# Nanobody design against a Burkholderiales 2Fe-2S domain protein

The target is a 2Fe-2S iron-sulfur cluster binding domain-containing protein from Burkholderiales.

Target sequence: MPGSSPTPLVSDQTSGSDSGHRVFTARVERADLSFEAPASVPLLQAAELAGLALRNSCRNGTCRTCLCQLVSGEVVYRVEWPGLSAEEKQQGYILPCVAHPSSDLVIRLPA

Starting nanobody, numbered sequentially rather than by an antibody scheme: EVQLVESGGGLVQAGGSLRLSCVASGITLDIRQNAWYRQPPGNERDWVATIGLRGTLYADSVKGRFTVSRDNAKNTLYLQMNSLEPEDTATYYCWDHKHKIWGQGTLVTVSS

This is the structural model for those sequences.
């Protein structure tokens, strides 16, 4: 079975509003690193588990220390948060400490 | 040959416990990410637990009842399942992220 598609290799089960059991793959641009990113878990926790040292502080979406940028894919937020403007979200900025993946992702880390 | 082989499944009464094993051969398990998934009868495969370099993650439905662990010397991934419920009935699969391979599965049936 290929491992790059969303597992559990099910015919698309986006029916659930939160899809809490879905797992996506996140890949880091310019690095040979990918990790499994469950929809039910903030992206920061999945990245840290895989050994990726993302910057973080507040872990609640307010301080923007974890800010990074999506190259592709989508995230959703389950908190009401003040950390990103609509323009920043449109430009692909995300806060991994509170962002949940809703598709496979490619992320760009800050320099 | 490269493969993951799960074992330890079976029939157990609700409230009981099982320990599943997943032995890798032909590869060394990736210490960064290994996972357990399960496929209930007639349903899609669902994520259960992941063990990585710096800890573990669990699906909400199993948190507090299941524990994933790994023995690198034995090249084996484990899933300790406690307080089993009929809803835990499924075929359980292990997954190695680095090598993108699944095991063949072990059936767990929890009777009420």

All structures and binding outcomes here come from computation, and none has been measured.

## CDR2 and the surface around target L49

Trial 1 makes the substitution G52F in the binder's CDR2, where the glycine only grazes target L49. The modelled interface improves greatly, and this becomes the working design. F52 rests against target E36, L49 and A50, and binder Q33 and T50 also settle against E36, although a few contacts elsewhere are lost. The ring probably fills space that glycine leaves empty.

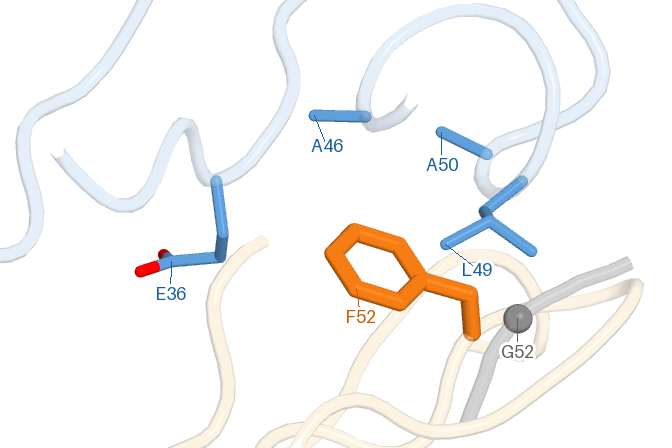
G52F beside target E36, L49 and A50, with the old residue gray, the new one orange and target residues blue. Each close-up shows one of several predicted models, with close polar atoms joined by dashes; the text follows the consensus of the predictions, so the two can differ.

Trial 2 tests T56M, replacing a threonine that has no steady contact with the target. The prediction is essentially unchanged, so T56 stays. Methionine only brushes target L49, apparently too lightly to matter.

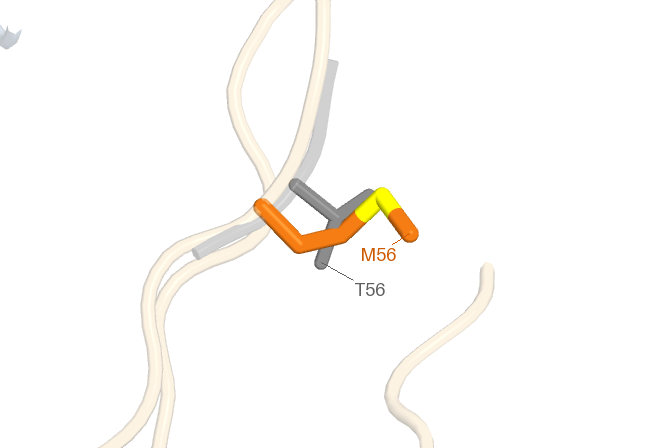
T56M, with no target residue near enough to be drawn.

In trial 3, L57F replaces a leucine lying against target P38, V41 and L49. The result is a large predicted loss, and the variant cannot be placed reliably on the target. A rigid ring may be too bulky for this nonpolar patch.

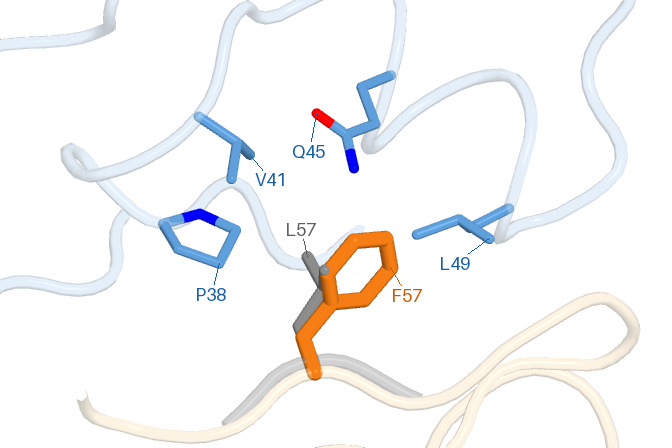
L57F overlaid on the earlier pose, near target P38, V41 and L49.

Trial 4 combines R32G/F52Y/L57V. Binder R32, in CDR1, touches target L33 and A50 and hydrogen-bonds to the A50 backbone, while F52 and L57 sit as described above. Predicted binding is stronger, and all three substitutions enter the working design.

The pose shifts, G32 makes no steady contact, and V57 only skims target P38, S40, V41 and L49. Y52 keeps the ring's contacts and adds a hydrogen bond to the backbone of target E36. That bond is a plausible source of the gain, but the three effects cannot be separated.

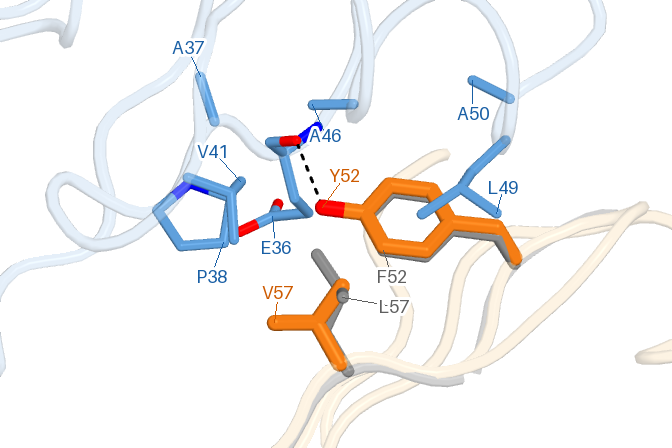
F52Y and L57V with target E36, P38, V41, L49 and A50.

Trial 5 makes Y52F/L53N/R54K. Alongside the bond from Y52 to target E36, binder L53 and R54 each form a backbone-to-backbone hydrogen bond with target L49, which R54 also leans against. The variant comes out behind in the prediction. K54 keeps its bond and reaches target G51, but F52 and N53 lose theirs. The missing tyrosine hydroxyl may contribute, though it is not tested alone.

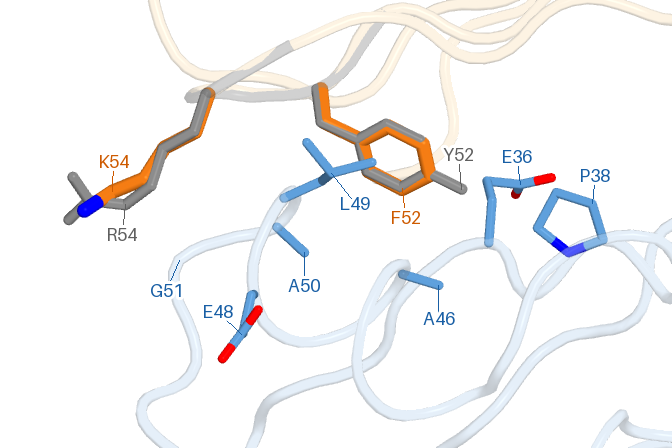
Y52F and R54K near target E36, L49 and G51, with the old binder overlaid on the new pose.

Trial 6, Y52Q/G55S/V57Y, replaces the ring at target E36, a glycine grazing target L49, and the valine skimming the P38 and V41 patch. The modelled interface deteriorates sharply, leaving no dependable pose. Losing the ring at 52 could be responsible, as could crowding at 55 or 57.

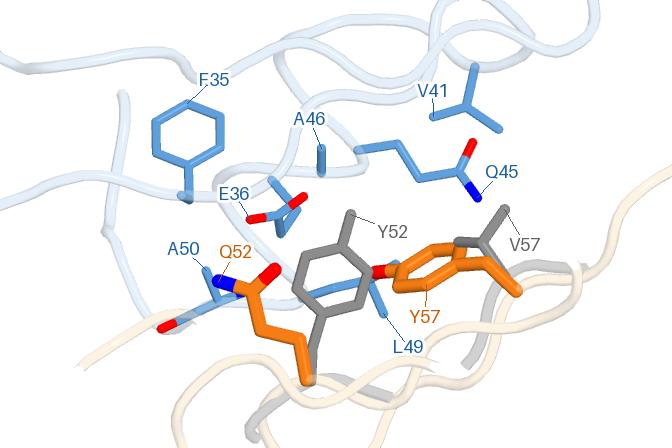
Y52Q and V57Y overlaid on the earlier pose, near target E36, V41 and L49.

Trial 7 changes that glycine alone with G55D, next to target L49. Predicted binding is far weaker, and no convincing complex forms. Glycine's slight contact does not explain this. The loop may need a backbone shape that glycine adopts most easily, or may have no room for a side chain here.

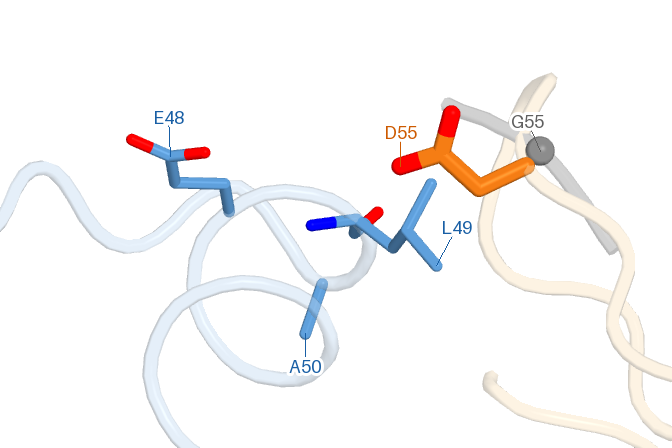
G55D overlaid on the earlier pose, beside target E48, L49 and A50.

Trial 8 brings together R54W/G55L/W95Y. R54 and G55 border target L49, and W95, in CDR3, hydrogen-bonds to target E36. The design falls far behind in the prediction, with its placement unresolved. Replacing G55 is again a likely cause, so little can be concluded about the other two substitutions.

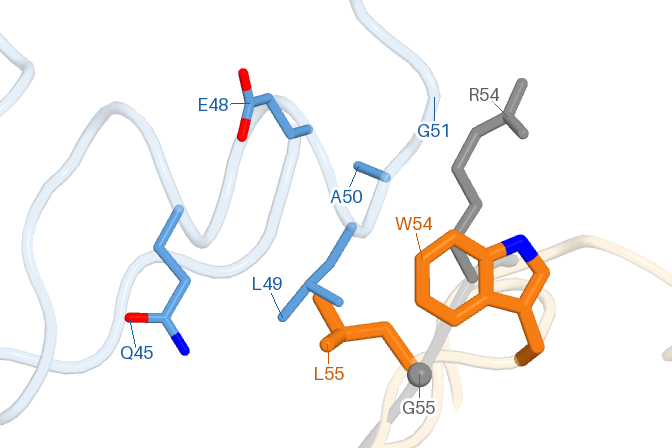
R54W and G55L overlaid on the earlier pose, near target E48, L49 and G51.

## Contacts around target E36 and P38

Trial 9, Y52G, removes the tyrosine that bonds to target E36 and lies against L49 and A50. A large predicted loss follows. The pose moves, G52 only grazes L49, and binder Q33 loses its bond to the backbone of target S34. Binder V57 gains contact with target V41, Q45 and L49 without making up the difference. This suggests that the ring holds the surrounding interface in position.

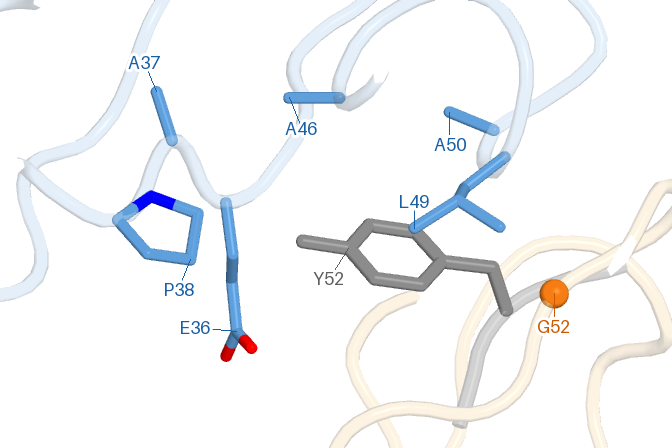
Y52G with target E36, A46, L49 and A50.

Trial 10 tests T50M/L53F/V57P. Binder T50 rests against target E36, L53 bonds to the L49 backbone, and V57 lightly meets the P38 and V41 patch. Predicted binding is much weaker. Yet M50 reaches target V23, E36 and P38, F53 keeps the backbone bond, and P57 sits against L49. These contacts do not account for the loss, though proline might strain the loop.

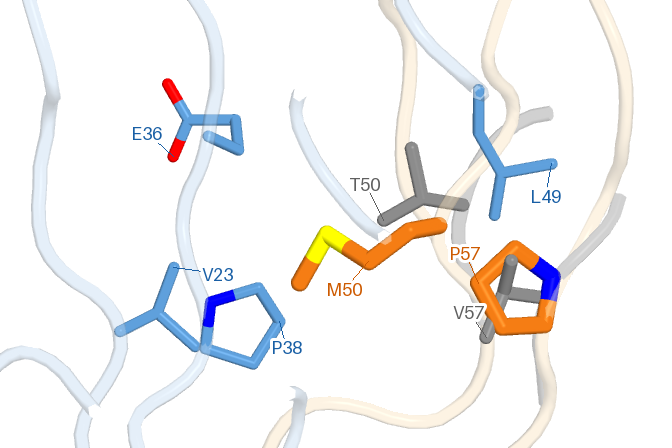
T50M and V57P near target V23, E36, P38 and L49, with the old binder overlaid on the new pose.

Trial 11, Y52F/G55A/V57I, removes the hydroxyl from the ring at target E36 and adds one carbon each to two residues grazing target L49. The modelled interface deteriorates severely, and no trustworthy pose emerges. F52 and the similarly sized L57 were both accommodated earlier, so suspicion falls mainly on G55A.

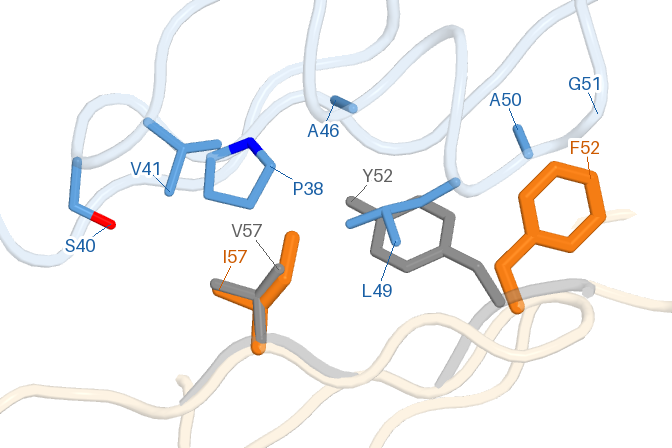
Y52F and V57I overlaid on the earlier pose, near target P38, V41, L49 and A50.

## The backbone of target L49 and the S34–E36 strand

Trial 12 makes L53R, at a residue whose contact is its backbone bond to target L49. The prediction stays level, and the working design keeps L53. Arginine forms the same bond, which needs no particular side chain.

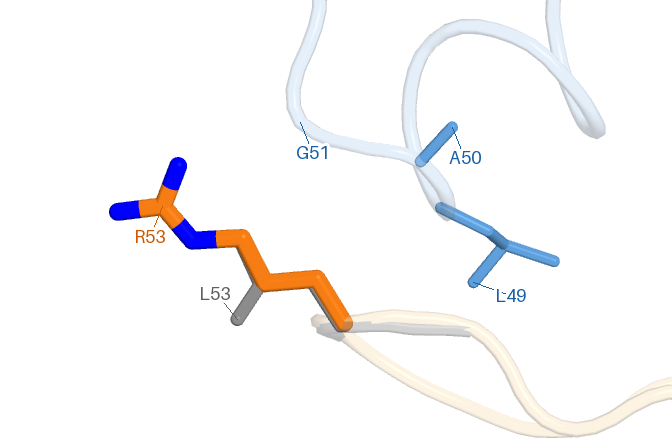
L53R beside target L49, A50 and G51, with the old binder overlaid on the new pose.

Trial 13 shortens the same L49-bonded residue with L53A. There is no clear predicted gain or loss, so leucine stays. A53 meets target L49 only lightly, while binder Y52 picks up target A46. Even the backbone bond at 53 therefore seems dispensable.

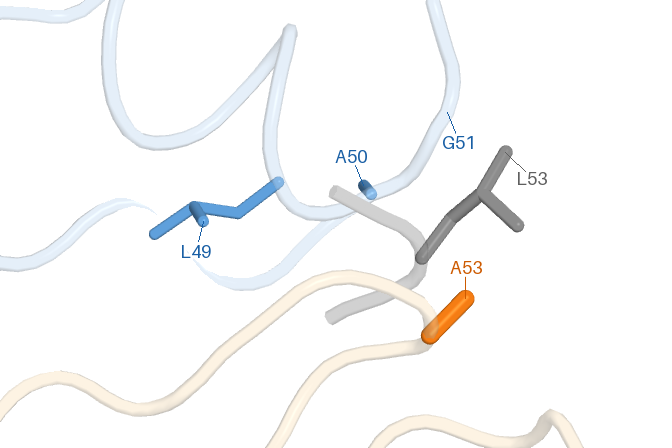
L53A with target L49, A50 and G51.

Trial 14 combines Q33R/L53I/G55S. Binder Q33 hydrogen-bonds to the backbone of target S34 and E36 and lies against F35, while L53 and G55 adjoin target L49. The variant comes out far behind in the prediction and finds no settled position. Arginine may disrupt the bonds to the strand, but replacing G55 could be enough by itself.

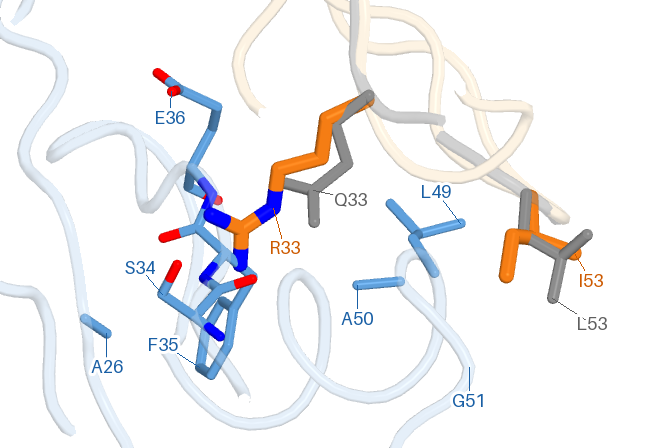
Q33R and L53I overlaid on the earlier pose, near target S34, F35, E36 and L49.

In trial 15, Y52V replaces the tyrosine spanning target E36, L49 and A50. Predicted binding weakens greatly, with no reliable pose. Being nonpolar is apparently insufficient here, since short, branched valine offers neither the reach nor the flat face of a ring.

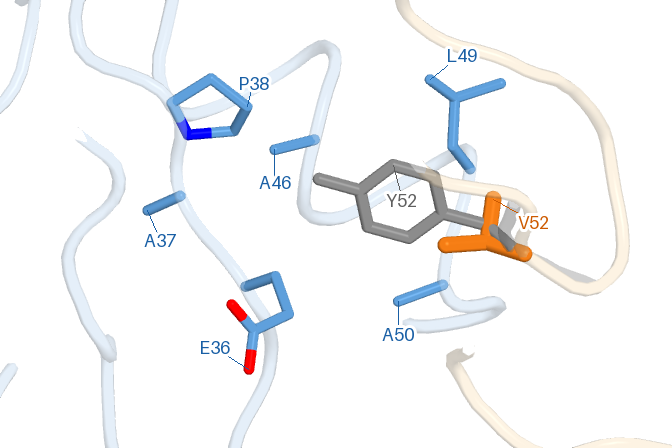
Y52V overlaid on the earlier pose, with target E36, L49 and A50.

Trial 16 tests R54H, where arginine rests against target L49 and bonds to its backbone. The modelled interface is about as good as before, and R54 is retained. Histidine preserves both interactions, suggesting that arginine's length and charge contribute little.

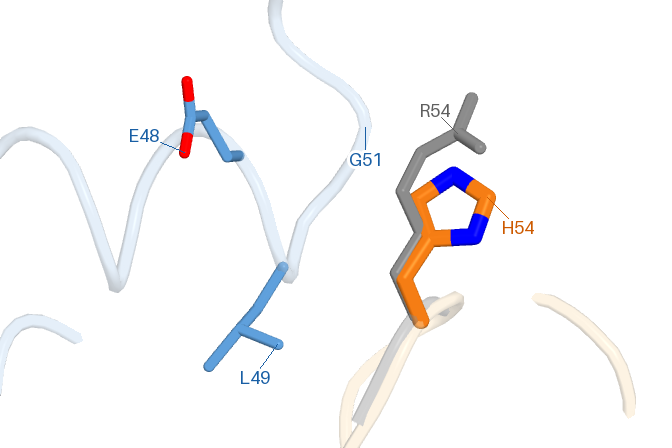
R54H near target E48, L49 and G51, with the old binder overlaid on the new pose.

Trial 17 makes Q33N/Y52G/K100R. Q33 bonds to the backbone of target S34 and E36, Y52 spans E36, L49 and A50, and K100 in CDR3 brushes target T25. The predicted loss is large, and the binder's placement is uncertain. Y52G alone already costs a great deal, so the other substitutions cannot be judged.

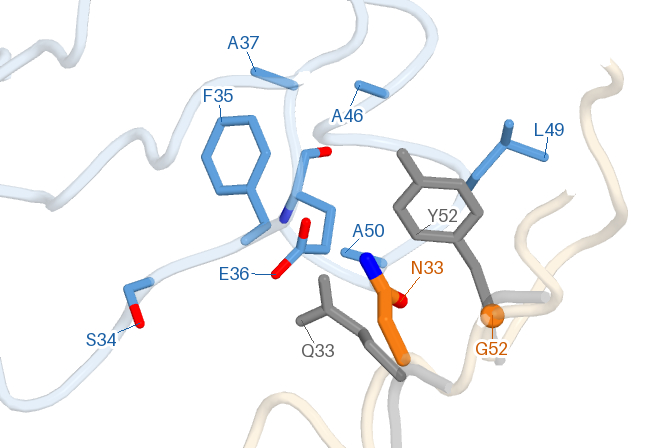
Q33N and Y52G overlaid on the earlier pose, near target S34, E36, L49 and A50.

## The complex as a whole

The best design is the working design from trial 4, which differs from the start by R32G/G52Y/L57V. It comes out far ahead of the starting nanobody in the prediction, although confidence in its interface is only moderate.

Final sequence: EVQLVESGGGLVQAGGSLRLSCVASGITLDIGQNAWYRQPPGNERDWVATIYLRGTVYADSVKGRFTVSRDNAKNTLYLQMNSLEPEDTATYYCWDHKHKIWGQGTLVTVSS

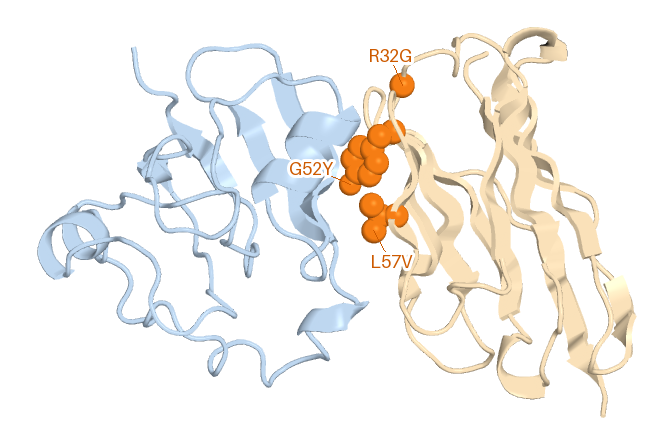
The final complex, with the target pale blue, the binder pale orange and side chains that differ from the start as orange spheres.

The predictions favor an aromatic ring at binder position 52, lying across target E36, L49 and A50. Tyrosine, which also bonds to the E36 backbone, may have the edge over phenylalanine, whereas glycine and valine fare badly. Binder Q33, W95 and H97 supply hydrogen bonds along the target's S34–E36 strand, T50 rests against E36, and framework W47 covers target V23 and P38. None of these five is varied alone, so keeping them is a cautious default.

Around target L49, the predictions favor glycine at binder position 55. Every variant that replaces it loses a dependable pose, though only aspartate is tested alone. Position 57 accommodates leucine or valine, and phenylalanine is best avoided there. Positions 53 and 54 bond through their backbones and, like 56, tolerate the single substitutions tried without a predicted gain.